Q: What chemical problem does this site on the DUF2507 domain-containing protein from Thermicanus pose?

A: It mixes greasy side chains with charges of both signs, across helices, strands and loops. An antibody Fv must cover the nonpolar patches while giving nearby charges a partner or access to water. All structures and outcomes here are computed, not measured.

Q: The target is MSQSLIWFRTEVIPLFLEEYEAPLLYWIGKEIAKREKLNDFISLRLYFEKKGLGRLSIKKKEKDHILLLLHDSPTSSASAASVGTFSLECGLVTYAMEELFQQKGEGSVHWTDTQSESPSLEIKVAFLK

The starting Fv is VH: EVQLVESGGGLVQPGGSLRLSCAASGFTLSHDAMSWVRQAPGKGLEWVSVIDLADDTDYADSVKGRFTISRHNSKNTLYLQMNSLRAEDTAVYYCARDEGPFDVWGQGTTVTVSS VL: DIVMTQSPSFLSASVGDRVTITCRASQGINKNRAWYQQKPGKAPKLLIYATSRLFSGVPSRFSGSGSGTEFTLTISSLQPEDFATYYCQQGFLGTPVTFGQGTKLEIK

How do they meet?

A: Numbering runs sequentially along each chain; antibody residues carry VH or VL, and the rest are the target's. VH binds the strand around K59 and the helix bearing I42 and R45. VL covers D40, I58, L100 and F101.

Q: Take the VL changes K to R at position 31 and R to K at position 53. What happens?

A: This mutant is computed to be strongly favorable and becomes the current lead. VL R31 keeps the lysine's grip on L100, adds packing on N39, and engages E99 through both a salt bridge and a backbone hydrogen bond. VL K53 preserves the bonds to K37, N39, D40 and S43. Arginine's broad, hydrogen-bonding head at VL 31 probably explains the gain, though neither change appears alone.

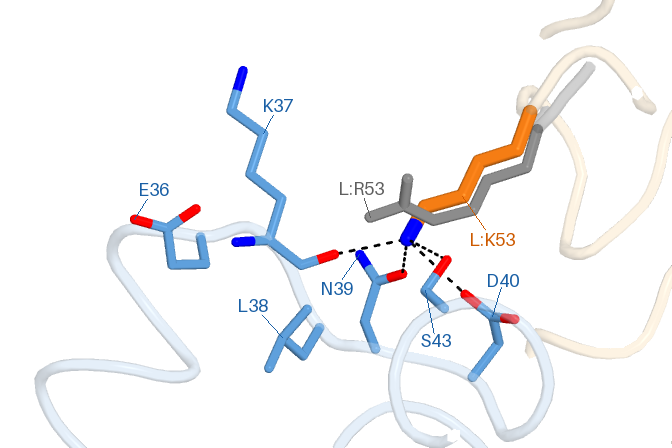
VL R to K at position 53 near target K37, N39, D40 and S43, with the old side chain gray, the new orange and the target blue. Each close-up shows one of several predicted models, with close polar atoms joined by dashes; the text follows the consensus of the predictions, so the two can differ.

Q: What about VH P to R at position 101 with VL N to D at position 30?

A: The pair is computed to be unfavorable. The positions still touch I42 and F101, respectively, so contacts explain little. Placing unpaired charges against nonpolar groups may be costly.

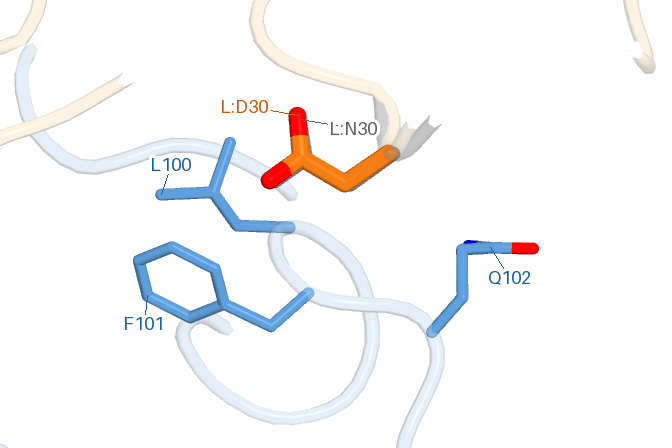
VL N to D at position 30, beside target L100, F101 and Q102.

Q: And VH D to G at position 56 with VL L to D at position 93?

A: That is also computed to be unfavorable. Glycine gives up the salt bridge to K60. VL D93 leaves I58 and K61 for K63 and F101, and VL F92 loses I58 too, suggesting that uncovering this hydrophobic residue hurts.

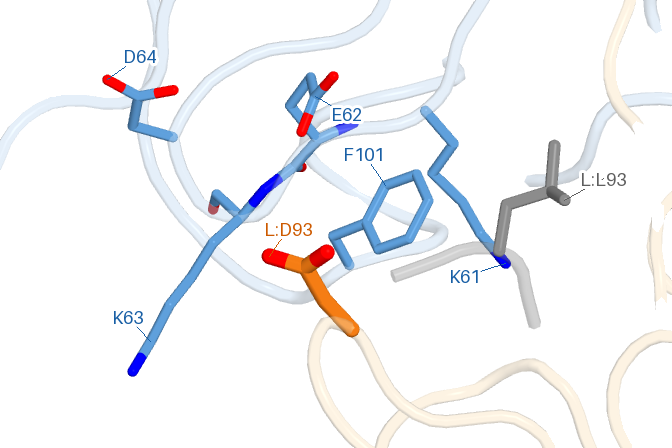
VL L to D at position 93 near target K61, K63 and F101, with the old binder overlaid on the new pose.

Q: Suppose VL takes N to G at position 30 and R to K at position 31?

A: The effect is computed to be strongly unfavorable. Glycine loses F101 and only grazes L100. Lysine retains the E99 salt bridge, but not the backbone bonds or packing, so charge alone seems insufficient at this helix end.

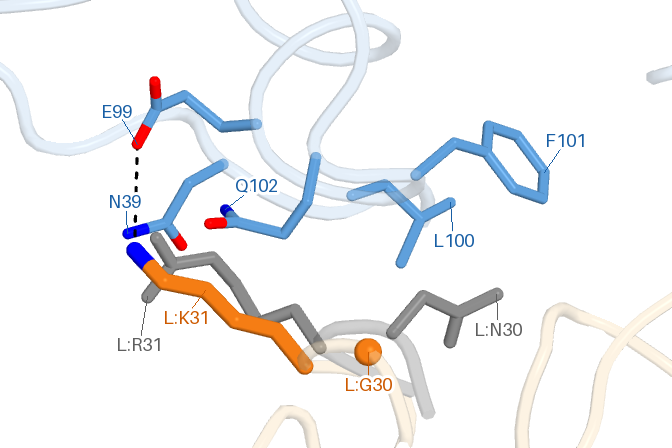
VL N to G at position 30 and R to K at position 31, near target N39, E99, L100 and F101.

Q: How do VH L to W at position 53 and VL N to W at position 30 fare?

A: Together they are computed to be highly unfavorable. The current lead uses these positions to contact I58, K59 and F101. The indoles may be too bulky, but the mutant has no reliable modelled pose to show this.

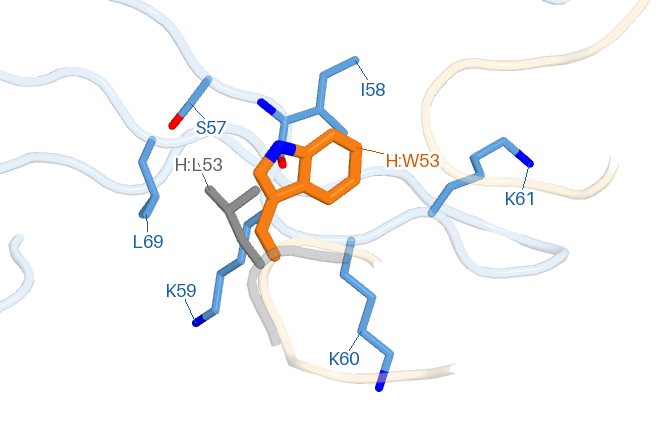
VH L to W at position 53, overlaid on the earlier pose near target I58, K59 and K60.

Q: What of VH T to S at position 28 and D to S at position 56?

A: This mutant is computed to be favorable and is now the current lead. VH S56 hydrogen-bonds to K60, replacing a salt bridge whose aspartate sat near the like charge of E62. Relieving that repulsion may help. VH 28 makes no lasting contact either way.

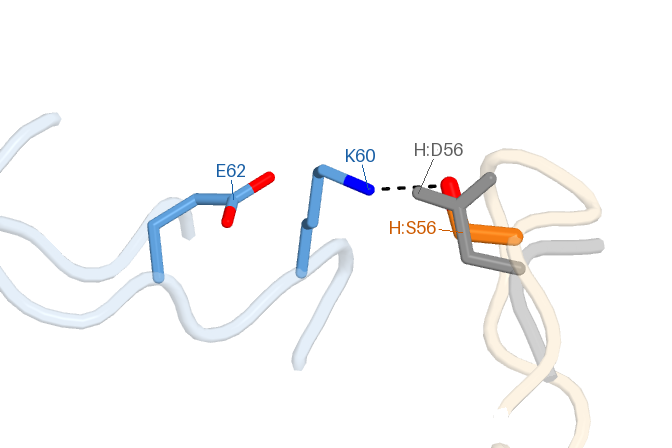
VH D to S at position 56, near target K60 and E62.

Q: And in VL, F to L at position 92 with L to H at position 93?

A: These changes are computed to be strongly unfavorable. VL F92 spans I58, L100 and F101, whereas leucine reaches only F101. Histidine at VL 93 trades K61 for I58, which apparently cannot make up for the lost ring.

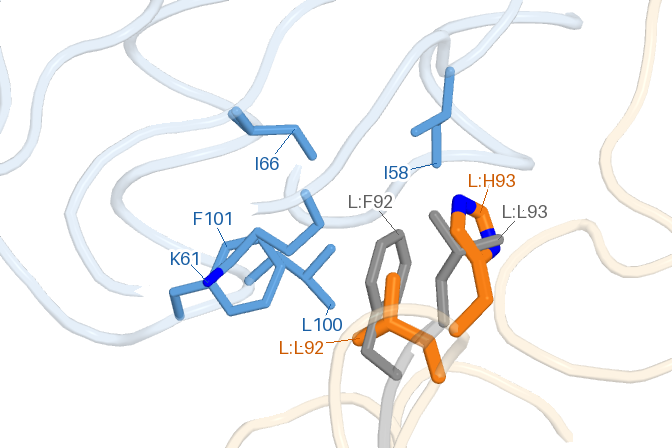
VL F to L at position 92 and L to H at position 93, among target I58, K61, L100 and F101.

Q: What about VL Y to K at position 49 and F to I at position 92?

A: The combination is computed to be highly unfavorable. It removes framework VL Y49's ring from D40 and I42, and VL F92's from its hydrophobic patch. No trustworthy pose emerges, so the new contacts are unknown.

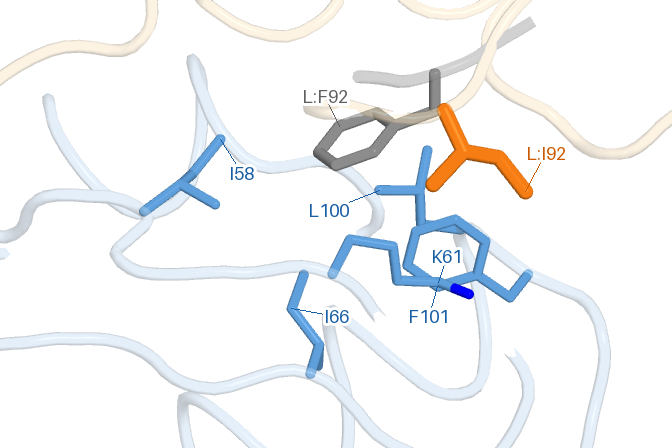
VL F to I at position 92, overlaid on the earlier pose near target I58, L100 and F101.

Q: How about VH L to I at position 53 and S to R at position 56?

A: The result is computed to be unfavorable. Isoleucine packs on I58, K59 and L69 but loses the backbone hydrogen bond to K59. Arginine swaps the K60 bond for an E62 salt bridge, and VH H31 releases the S57 backbone. The new contacts seemingly fail to repay the lost ones.

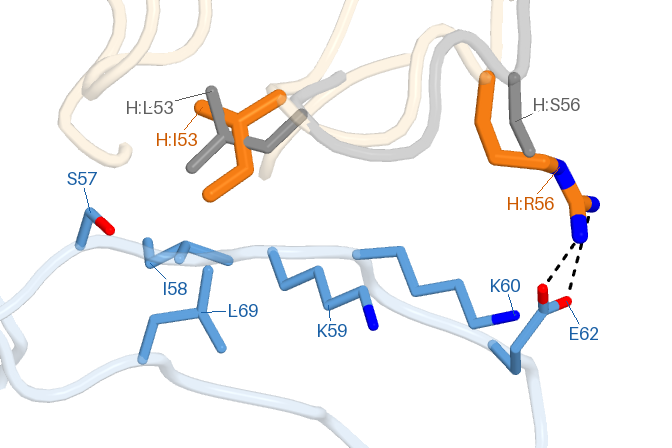
VH L to I at position 53 and S to R at position 56, near target K59, K60, E62 and L69.

Q: What if VH L to I at position 53 comes with VL Y to M at position 49?

A: This too is computed to be unfavorable. The same isoleucine packing again replaces the K59 backbone bond, perhaps because branching near the main chain disturbs strand pairing. VH S56 loses K60, and methionine covers I42 but not D40.

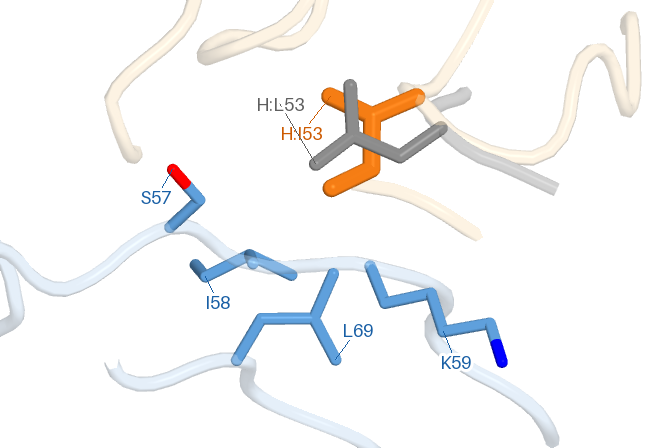
VH L to I at position 53, near target S57, I58, K59 and L69.

Q: And VH P to R at position 101 with D to E at position 103?

A: The mutant is computed to be strongly unfavorable. Arginine still touches I42, while glutamate loses a glancing contact with R45. VH D32 gains an R45 salt bridge, but hydrogen bonds to S57, K59 and K60 vanish. Losing proline's rigidity may shift how VH sits.

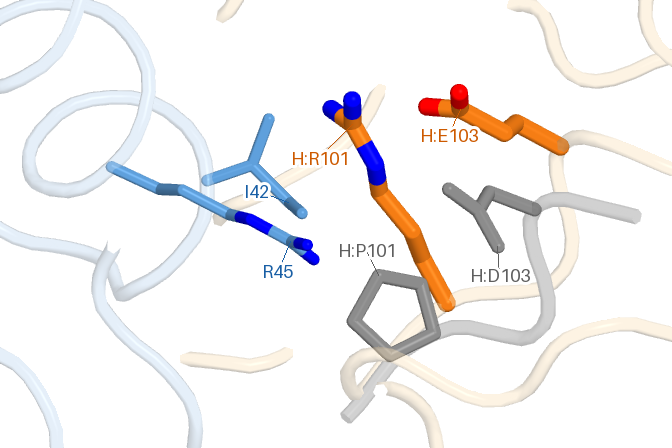
VH P to R at position 101 and D to E at position 103, near target I42 and R45.

Q: What do VH D to N at position 32 and VL L to I at position 93 do?

A: They are computed to be favorable, and the mutant becomes the current lead. VL 93 moves from K61 to I58, plausibly a better hydrophobic match. VH 32 has no persistent contact before or after, yet could still contribute.

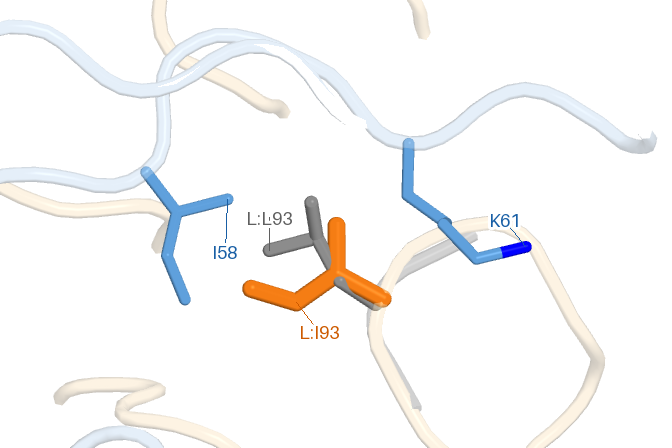
VL L to I at position 93, beside target I58 and K61.

Q: What about VH D to E at position 52 with VL I to L at position 93?

A: This pairing is computed to be unfavorable. The longer glutamate trades the K60 salt bridge for a bond to the K61 backbone, and VH L53 loses its K59 backbone bond. Leucine still reaches I58, so the cost may lie mainly in VH.

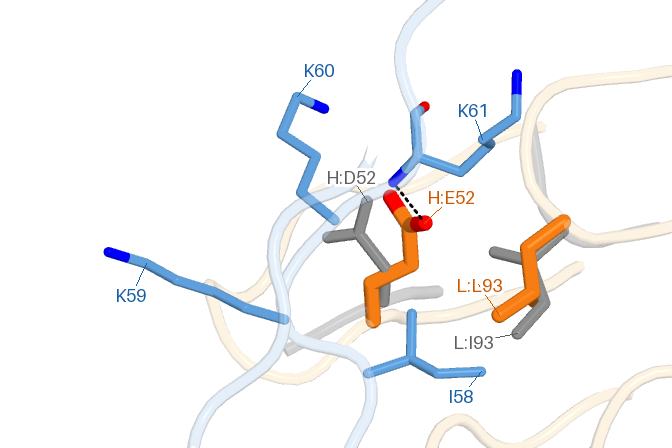
VH D to E at position 52 and VL I to L at position 93, near target I58, K59, K60 and K61.

Q: And VH S to D at position 56 with D to S at position 103?

A: The outcome is computed to be about neutral, so the current lead stays. Aspartate restores both the K60 salt bridge and the repulsion from E62, which may roughly offset each other. VH S103 brushes I42 instead of R45, and VL Y49 gains a hydrogen bond to S43.

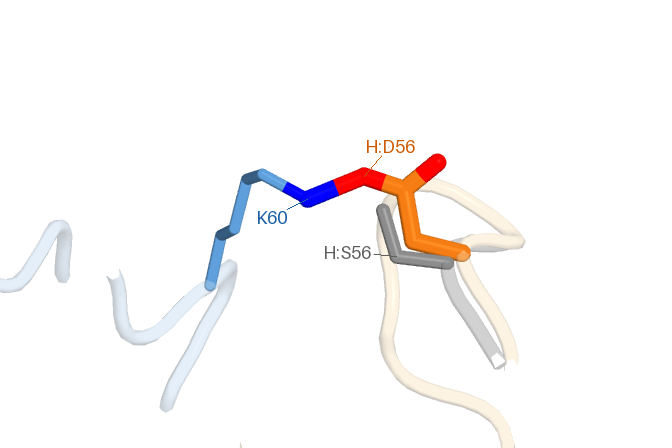
VH S to D at position 56, beside target K60.

Q: What of VL Y to G at position 49 and F to D at position 92?

A: These are computed to be unfavorable. Glycine abandons D40 and I42. Aspartate keeps touching K61 and F101 but loses I58, I66 and L100; its new salt bridge to K61 may soften the loss.

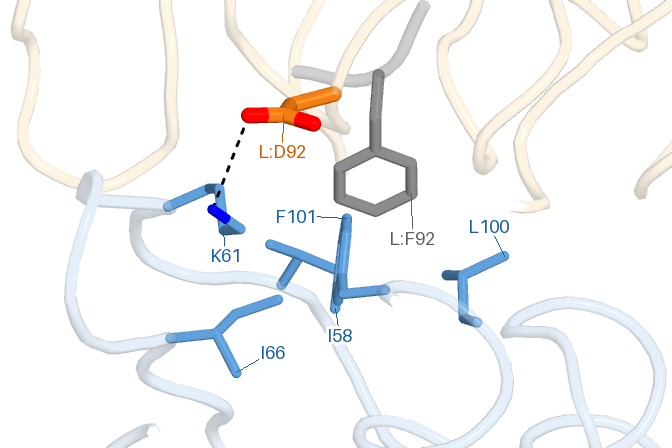
VL F to D at position 92, among target I58, K61, I66, L100 and F101.

Q: Which design comes out best?

A: With a confidently modelled interface and far better predicted binding than the start, it is VH: EVQLVESGGGLVQPGGSLRLSCAASGFSLSHNAMSWVRQAPGKGLEWVSVIDLADSTDYADSVKGRFTISRHNSKNTLYLQMNSLRAEDTAVYYCARDEGPFDVWGQGTTVTVSS VL: DIVMTQSPSFLSASVGDRVTITCRASQGINRNRAWYQQKPGKAPKLLIYATSKLFSGVPSRFSGSGSGTEFTLTISSLQPEDFATYYCQQGFIGTPVTFGQGTKLEIK

It carries VH S28, N32 and S56, and VL R31, K53 and I93.

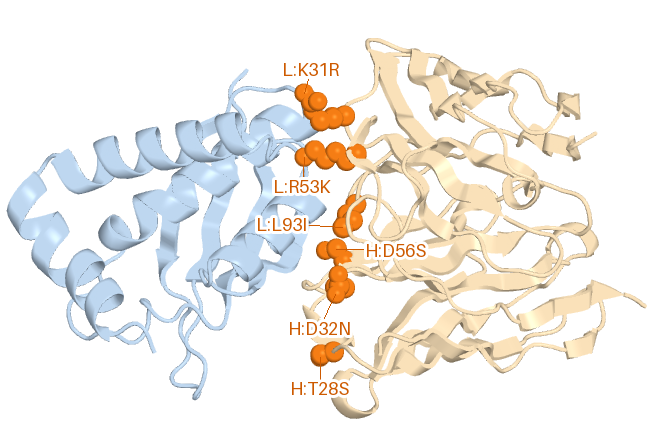
The final complex, target pale blue and binder pale orange, with side chains that differ from the start as orange spheres.

Q: So what does this target want?

A: With the caution that every change comes paired, the predictions favor arginine at VL 31 for E99 and L100, and a positive side chain at VL 53 for D40. They favor aromatic rings at VL 49 and 92, covering I42 and the patch around I58, L100 and F101, with isoleucine at VL 93 alongside.

In VH, they favor L53 pairing with the K59 backbone, the short acid D52 against K60, and a small polar residue at 56. VH P101 suits I42, while VH H31 and E99, never varied, engage R55 and R45.

They argue against losing those rings, putting charges against I42 or F101, adding tryptophans at VH 53 and VL 30 together, and trading backbone hydrogen bonds for extra packing.